Mutating an antibody Fv against an ascorbate-specific PTS IIB component

The target was the ascorbate-specific IIB component of a phosphotransferase system (PTS) from Clostridia. Its site was a glutamate-rich surface formed by two helices, the loops that follow them and the start of a strand.

Target sequence: MKIATACGCGLGTCLLLKMTCERALKEMEITNFNVAHGDLGTMINADCDFFVITSDLEKYFDGSGKKYVSVQNVAGTDEMKEKLQTIIEELNL

Starting antibody Fv: VH: EVQLVESGGGLVQPGGSLRLSCAASGFDFKYKSFHWVRQAPGKGLEWVAVVFPLDGRINYADSVKGRFTISADTSKNTAYLQMNSLRAEDTAVYYCSRGIIDLKYAMDYWGQGTLVTVSS VL: DIQMTQSPSSLSASVGDRVTITCRASQDIGNDLAWYQQKPGKAPKLLIYSADNLQSGVPSRFSGSRSGTDFTLTISSLQPEDFATYYCQQIDYRRLTYTFGQGTKVEIK

Here is the predicted structure of the unmutated complex.
Amino acid sequence: MKIATACGCGLGTCLLLKMTCERALKEMEITNFNVAHGDLGTMINADCDFFVITSDLEKYFDGSGKKYVSVQNVAGTDEMKEKLQTIIEELNL
Amino acid sequence: EVQLVESGGGLVQPGGSLRLSCAASGFDFKYKSFHWVRQAPGKGLEWVAVVFPLDGRINYADSVKGRFTISADTSKNTAYLQMNSLRAEDTAVYYCSRGIIDLKYAMDYWGQGTLVTVSS
Amino acid sequence: DIQMTQSPSSLSASVGDRVTITCRASQDIGNDLAWYQQKPGKAPKLLIYSADNLQSGVPSRFSGSRSGTDFTLTISSLQPEDFATYYCQQIDYRRLTYTFGQGTKVEIK
């Protein structure tokens, strides 16, 4: 599965969001994934199955038809697993 | 290593109760599905119940609805099957199994089973 | 209330034979089907998930396919360790239904 992560903060925060996402996927025993990260402008049109974003970016995705989940804590692995399970089930990936 | 260990089987009279336990180890318990699957002597597999510990989703086979209750305790990495109002037709080996999302929750690991005998 | 009908209920075959086992769903289930192998006194082992995906560690002589509501497990060249009972199962994690077929016993001829 292809995942695009985006945040509205500095580059370190965007990389941390990607790392948290990858750690969560590995702990969920998911083996076939690609996670890309970047700022909103780069990532908004990324070719992916769904987006993982910080909650401050929800307004840019709502109504767009793009599939996404958002997290409050970019380092929160448990929150990330919960959100990933929900969207992976929803999209039947 | 992934392990599932069932316990709590035994001999019980009709109308009695038993509680089965499935102790899980070697993986992240909360983000999997857990199932009870039974097999009567000389018969095929029958799915009994499912629990998703993360959000508490549950369901049962029609043959056990109202009599059996599945649950999960994430603090103990254990799934349970409370079996009440037991009948002779509930006699079986009871397996615990897990499903993982990467396999669309197909059952990739199974315990070795625990025998429940319901007899006068 | 999905019913899964396996056929045949048993078959006899020799080492090296091509073996085909069929499972029919009573209504459309998409690819929501798994195949398991069970040997006497042992827990089942996952072979195939999502109709045609081979589980890690399962020999490539096992394959699965779907045509409508008909699902097939094929063993291309039967080996001595393949004499067992095989089960199909509907796996629907959205409706939480997990119905097994009745099983197919593969015996030595």
């Amino acid at each position: 599965m292809k995942i695009a992560t985006a945040c509205g903060c500095g580059l370190g925060t965007c990389l941390l969001l990607k790392m948290t996402c990858e750690r969560a996927l590995k702990e969920m025993e998911i083996t076939n994934f690609n996670v890309a990260h970047g700022d909103l402008g780069t990532m908004i049109n990324a070719d992916c199955d769904f987006f993982v974003i910080t909650s401050d970016l929800e307004k840019y995705f709502d109504g767009s038809g793009k599939k996404y989940v958002s997290v409050q804590n970019v380092a929160g692995t448990d929150e990330m697993k919960e959100k990933l399970q929900t969207i992976i089930e929803e999209l039947n990936l | 290593e992934v392990q599932l260990v069932e316990s709590g089987g035994g001999l019980v009279q009709p109308g009695g109760s038993l509680r089965l336990s499935c102790a899980a180890s070697g993986f992240d318990f909360k983000y999997k599905s857990f199932h009870w699957v039974r097999q009567a002597p000389g018969k095929g597999l029958e799915w009994v119940a499912v629990v998703f510990p993360l959000d508490g989703r549950i369901n049962y086979a029609d043959s056990v609805k109202g009599r059996f209750t599945i649950s999960a305790d994430t603090s103990k990495n254990t799934a349970y099957l409370q079996m009440n109002s037991l009948r002779a037709e509930d006699t079986a080996v009871y397996y615990c199994s897990r499903g993982i999302i990467d396999l669309k929750y197909a059952m990739d690991y199974w315990g070795q089973g625990t025998l429940v005998t319901v007899s006068s | 209330d999905i019913q899964m009908t396996q056929s045949p209920s048993s078959l006899s075959a020799s080492v090296g034979d091509r073996v085909t086992i069929t499972c029919r769903a009573s209504q459309d289930i998409g690819n929501d089907l798994a195949w398991y192998q069970q040997k006497p006194g042992k827990a089942p082992k996952l072979l195939i998930y999502s109709a045609d995906n081979l589980q890690s560690g399962v020999p490539s002589r096992f394959s699965g396919s779907r045509s409508g509501t008909d699902f097939t497990l094929t063993i291309s060249s039967l080996q001595p360790e393949d004499f067992a009972t095989y089960y199909c199962q509907q796996i629907d994690y959205r409706r939480l239904t997990y119905t097994f077929g009745q099983g197919t016993k593969v015996e030595i001829k």

Each reported effect rests on a computed assessment of a predicted structure, and nothing was measured. Residues are numbered sequentially along each chain, not by an antibody scheme.

In the starting model, heavy-chain K32 and R98 formed salt bridges with target E29, while heavy-chain I101 lay against target I30, Q85 and I88. Target E89 was surrounded by heavy-chain R57 and Y105 and light-chain Y93 and R94. Each variant was made from and compared with the baseline, meaning the best design up to that point.

1. As a result of light-chain R94->L, predicted affinity toward the target fell. In CDR-L3, the arginine had hydrogen-bonded to the backbone of target E89 and E90 and rested against target N92. Backbone carbonyls near the end of a helix are often free to accept hydrogen bonds, but a leucine side chain has none to donate, and this one only grazed target E89. The starting design remained the baseline.

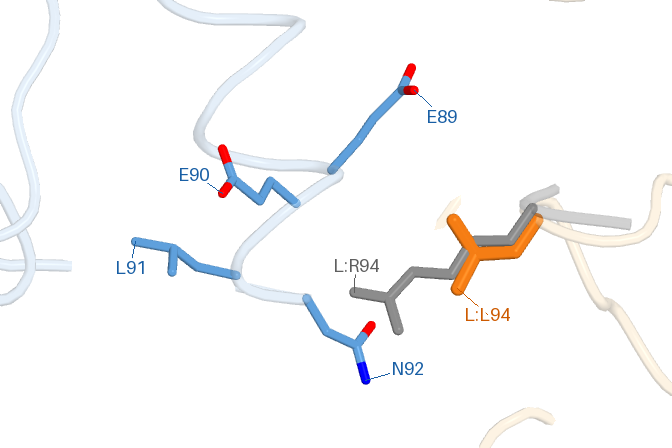
Light-chain R94->L, with the old side chain in gray, the new one in orange and target E89, E90, L91 and N92 in blue. Throughout, dashed lines are the polar contacts of just the one model drawn; the text counts only contacts that most of the models share.

2. For light-chain R94->N, the computed binding verdict was unfavorable. Asparagine made no lasting contact with the target, and a new hydrogen bond from heavy-chain K104 to target N92 did not make up the difference. Since asparagine can donate hydrogen bonds, polarity alone seemed insufficient: the position probably needed arginine's reach, its charge or both. The mutation was dropped.

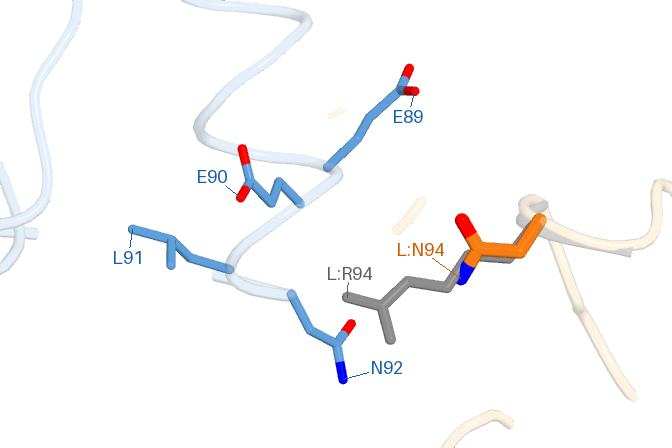
Light-chain R94->N beside target E89, E90, L91 and N92.

3. For binding to the target, heavy-chain I100->H + I101->V was predicted to be beneficial. In CDR-H3, I100 had only brushed target E29, whereas histidine lay against it and hydrogen-bonded to the backbone of target M28 and E29. The smaller V101 kept the hydrophobic contacts with target I30 and I88 but left target Q85, which heavy-chain Y31 now touched. Heavy-chain K32 lost its close packing with target E29 while keeping the salt bridge. Histidine's new bonds were a plausible source of the gain, but neither mutation was tried alone. Both entered the baseline.

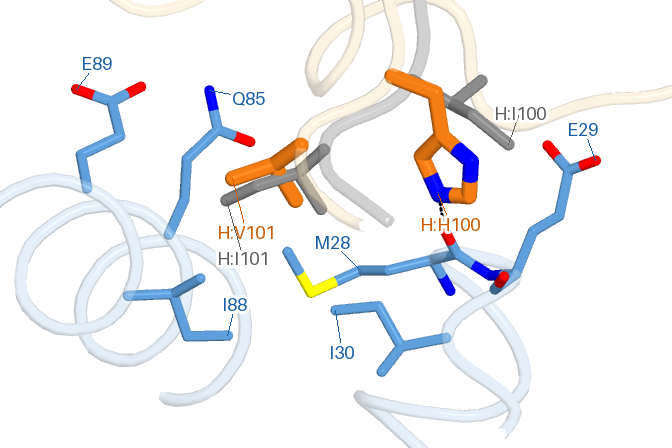
Heavy-chain I100->H + I101->V among target M28, E29, I30, Q85, I88 and E89.

4. When heavy-chain Y31->K + K32->D was applied, modelled binding went down sharply. In CDR-H1, Y31 had leaned on target K81 and Q85, and K32 had bonded to the backbone of target M28 and paired with target E29. The variant could not be placed reliably, so its contacts were unknown. In the old arrangement, lysine would have faced target K81 and aspartate target E29, making repulsion plausible at either position. The baseline was kept.

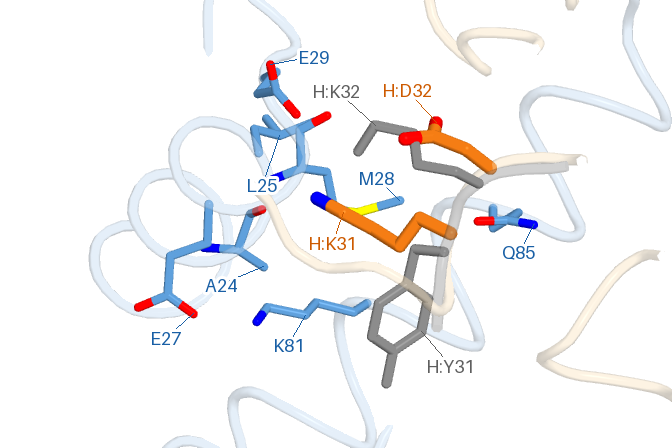
Heavy-chain Y31->K + K32->D, laid onto the earlier design's pose near target M28, E29, K81 and Q85.

5. The light-chain R94->Y variant was predicted to bind much more weakly than the baseline. The hydrogen bonds to the backbone of target E89 and E90 disappeared, and tyrosine found no stable partner. A large aromatic side chain thus served no better than leucine or asparagine, which suggested that this helix end suited a flexible, positively charged donor. Arginine stayed.

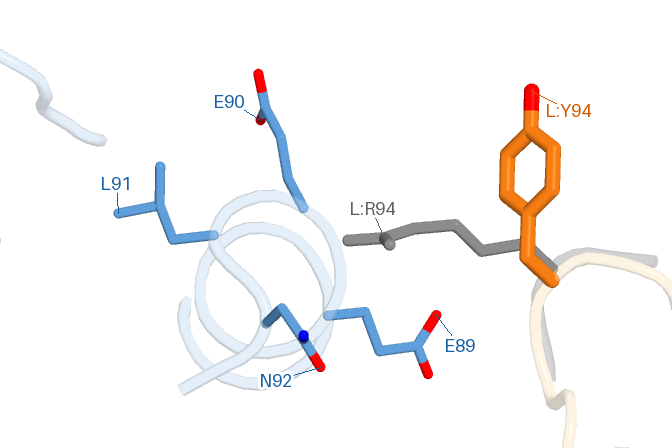
Light-chain R94->Y beside target E89, E90, L91 and N92.

6. As a result of heavy-chain R57->W, a great deal of predicted affinity was lost. This CDR-H2 arginine had formed a salt bridge with target E89. No trustworthy arrangement emerged for the variant, but a neutral indole cannot form that ion pair, which probably contributed to the loss. The baseline did not change.

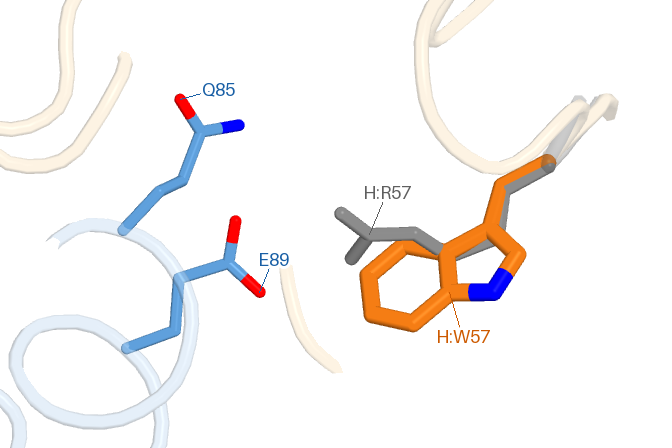
Heavy-chain R57->W, overlaid on the earlier design's pose with target Q85 and E89.

7. For light-chain Y93->T, the predicted binding verdict was strongly unfavorable. The CDR-L3 tyrosine had lain against target E89 and hydrogen-bonded both to its backbone and to target N92. The variant's placement was uncertain. Threonine retains a hydroxyl but holds it much closer to the backbone and has no ring, so it probably could not span the same contacts. Tyrosine was retained.

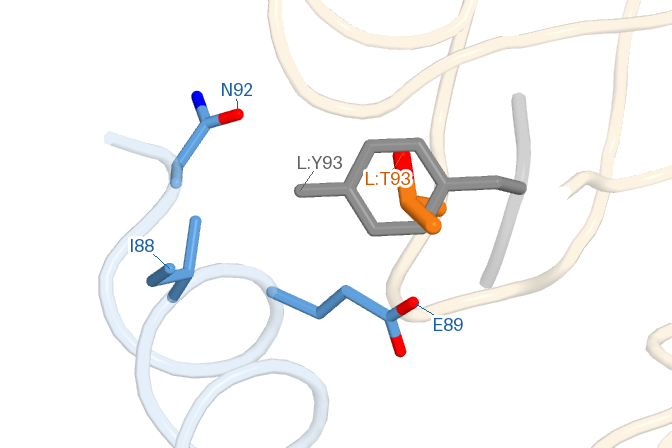
Light-chain Y93->T near target I88, E89 and N92.

8. In the prediction, heavy-chain F27->Y + Y105->S was highly detrimental to binding. F27 in CDR-H1 had scarcely reached target E29, whereas Y105 in CDR-H3 had hydrogen-bonded to target Q85 and E89 and pressed against the latter. The variant gave no dependable model of the complex. Shortening the well-connected tyrosine was the likelier cause, although the two mutations were not separated. Neither was carried forward.

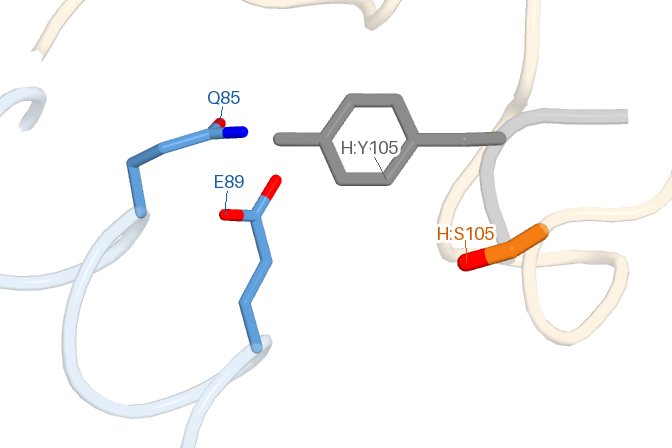
Heavy-chain Y105->S with target Q85 and E89.

9. When heavy-chain D102->E was applied, computed binding went up markedly. The CDR-H3 aspartate had simply rested on target I30. Glutamate kept that contact and added hydrogen bonds to the backbone of target T31 and N32 and to the side chain of target T31, although heavy-chain H100 lost its bond to the backbone of target M28. The charge was unchanged, so the extra methylene probably brought the carboxylate within reach of donors at the start of the strand. This variant became the baseline.

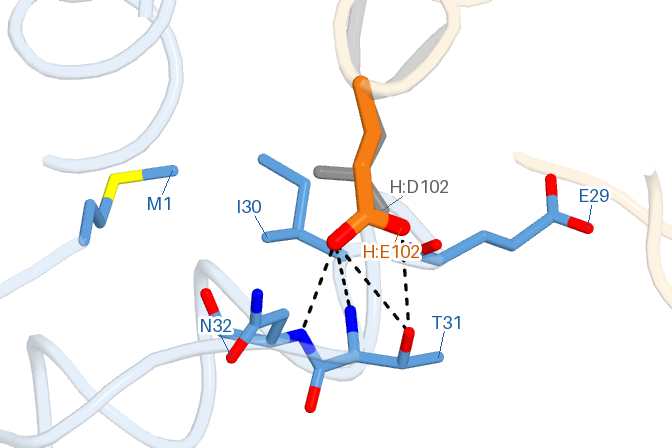
Heavy-chain D102->E with target M1, E29, I30, T31 and N32.

10. The heavy-chain V101->I + E102->N variant was expected to show weaker binding than the baseline. Isoleucine touched target I30, Q85, I88 and E89, where valine in this baseline had touched only I88. Asparagine stayed against target I30 but lost the hydrogen bonds to target T31 and N32. Elsewhere, heavy-chain Y31 and H100 gained contacts with target M28, and heavy-chain K104 moved its backbone bond from target L93 to N92 while losing its packing against N92. Broader packing apparently did not repay the loss of glutamate's bonds, and both mutations were discarded.

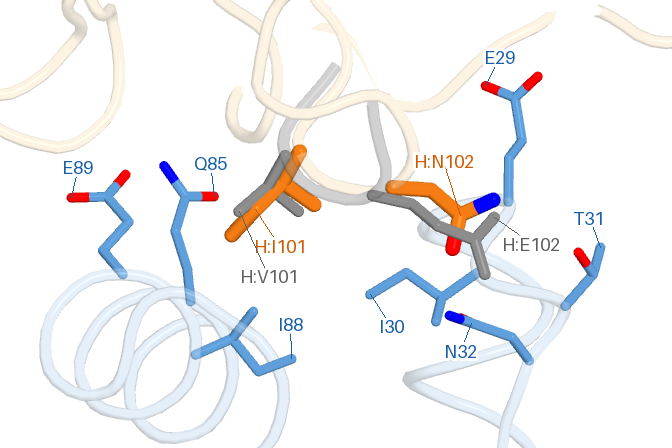
Heavy-chain V101->I + E102->N among target I30, T31, N32, Q85, I88 and E89.

11. As a result of heavy-chain Y105->F + light-chain Y93->L, modelled affinity dropped steeply. Phenylalanine still lay against target E89 but, lacking a hydroxyl, made no hydrogen bonds to target Q85 or E89. Leucine held no consistent contact, and light-chain R94 lost its bond to the backbone of target E89. Heavy-chain H100 and V101 gained contacts with target M28 and Q85, respectively. The thinner network around target E89 probably explained the result, though each mutation's share was unknown. Both tyrosines stayed.

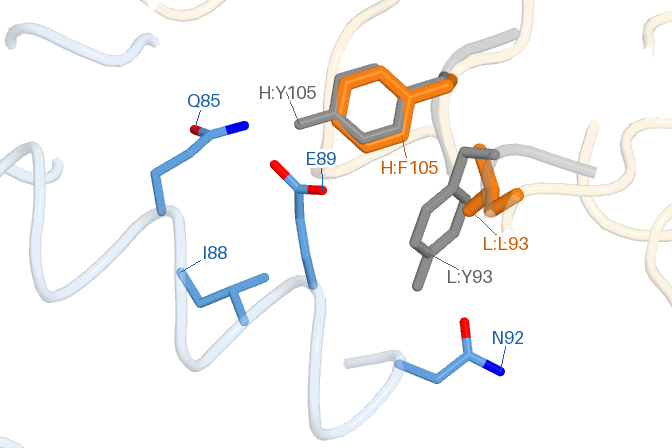
Heavy-chain Y105->F + light-chain Y93->L around target Q85, I88, E89 and N92.

12. For heavy-chain R57->N, the computed verdict on binding was very unfavorable. Asparagine could not reproduce arginine's salt bridge with target E89, and the variant had no well-defined position on the target. Bulky tryptophan and small, polar asparagine had now fared alike, which pointed to the missing charge more than to crowding. The baseline stood.

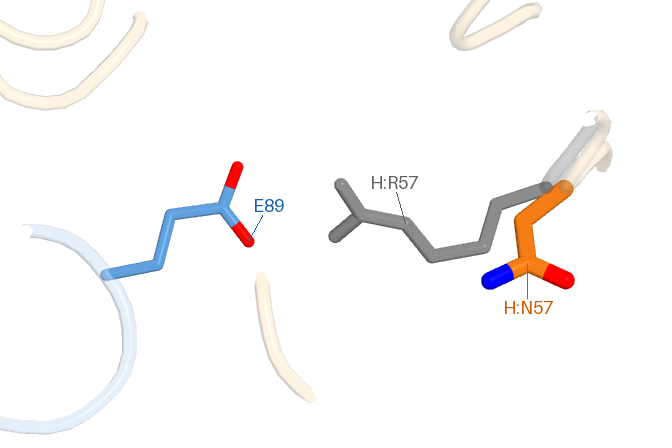
Heavy-chain R57->N, laid onto the earlier design's pose beside target E89.

13. For predicted binding, heavy-chain K104->E + light-chain Y93->P was severely detrimental. K104 in CDR-H3 had lain along target N92 and L93 and bonded to the backbone of the latter, while light-chain Y93 had engaged target E89 and N92. The variant's contacts could not be established. Glutamate may have been repelled by this acidic end of the target, and proline removed the ring and hydroxyl while possibly bending CDR-L3. Either could have been responsible, and neither was kept.

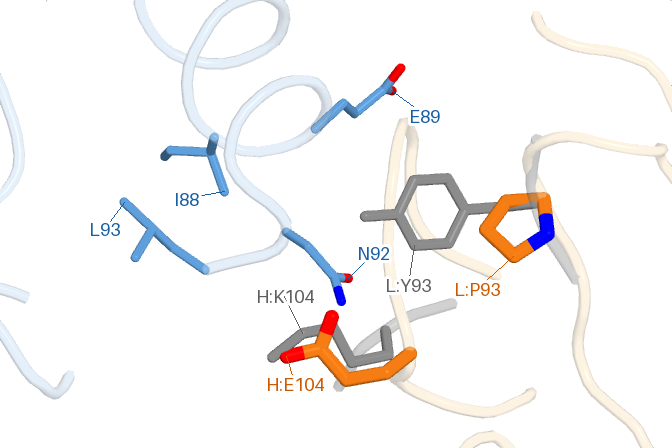
Heavy-chain K104->E + light-chain Y93->P, overlaid on the earlier design's pose with target I88, E89, N92 and L93.

14. The heavy-chain L54->S variant was predicted to bind more strongly than the baseline. In CDR-H2, leucine had sat against target E82 and Q85, both polar, and serine exchanged that packing for a hydrogen bond to target Q85. Contacts in CDR-H1 changed too: heavy-chain K30 gained a salt bridge with target D78, and heavy-chain D28 settled against target K81 and was no longer close to the like charge of target E27. The small polar residue may have helped both directly and by letting the neighboring loop sit better. It joined the baseline.

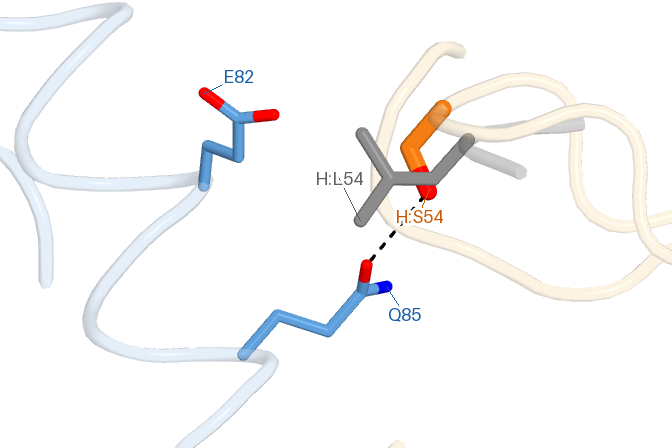
Heavy-chain L54->S with target E82 and Q85.

15. When heavy-chain R57->P + light-chain Y93->M was applied, predicted binding went far down. Both original residues had held target E89, arginine through a salt bridge and tyrosine through packing and a backbone hydrogen bond. No convincing complex was obtained. Neither new side chain offers a positive charge or a hydrogen-bond donor, so the loss was consistent with the single mutations at these positions. The variant was set aside.

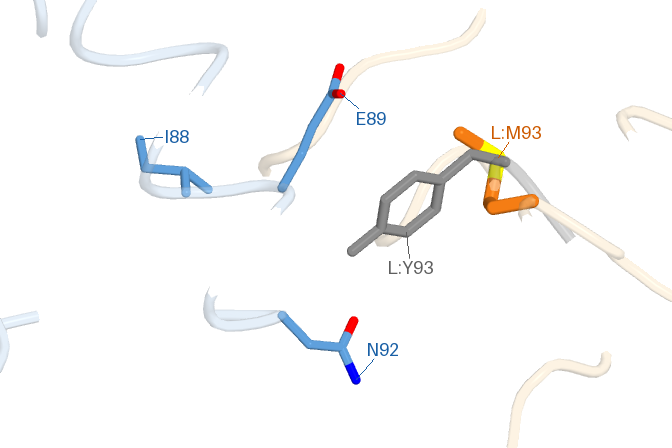
Light-chain Y93->M, laid onto the earlier design's pose near target I88, E89 and N92.

The best design overall was variant 14, which carried heavy-chain L54->S + I100->H + I101->V + D102->E and an unchanged light chain. Its interface was modelled with confidence, and its predicted binding was far better than that of the starting design.

Final antibody Fv: VH: EVQLVESGGGLVQPGGSLRLSCAASGFDFKYKSFHWVRQAPGKGLEWVAVVFPSDGRINYADSVKGRFTISADTSKNTAYLQMNSLRAEDTAVYYCSRGHVELKYAMDYWGQGTLVTVSS VL: DIQMTQSPSSLSASVGDRVTITCRASQDIGNDLAWYQQKPGKAPKLLIYSADNLQSGVPSRFSGSRSGTDFTLTISSLQPEDFATYYCQQIDYRRLTYTFGQGTKVEIK

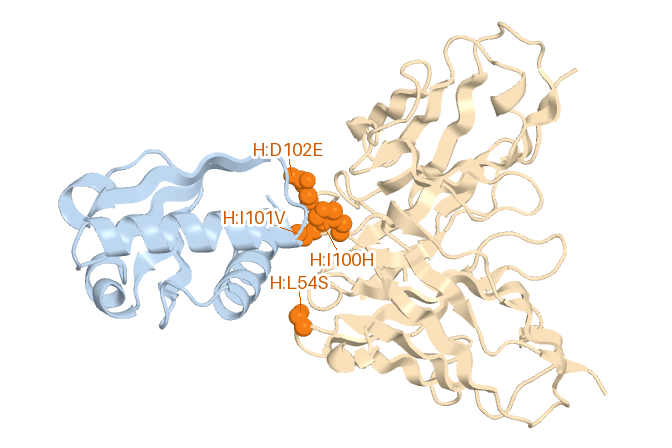
The whole final complex, with the target in pale blue, the binder in pale orange and the side chains that differ from the start as orange spheres.

The predictions favored a binder that met this acidic surface with positive charges and long hydrogen-bond donors. Around target E89, that meant arginine at heavy-chain 57 and light-chain 94 and tyrosine at light-chain 93, each supported by single mutations. Heavy-chain Y31, K32, K104 and Y105 also appeared worth keeping, though they were changed only in pairs. Heavy-chain R98 paired with target E29 but was never varied.

Along target E29 to N32, the predictions favored side chains able to bond to the backbone: glutamate at heavy-chain 102 above all, and histidine at heavy-chain 100, accompanied by valine at 101 against target I30 and I88. Facing target Q85, they preferred a small polar serine to leucine at heavy-chain 54. They disfavored neutral replacements for the arginines around target E89, removal of the hydrogen-bonding tyrosines and, less certainly, charge reversals that set like charges face to face.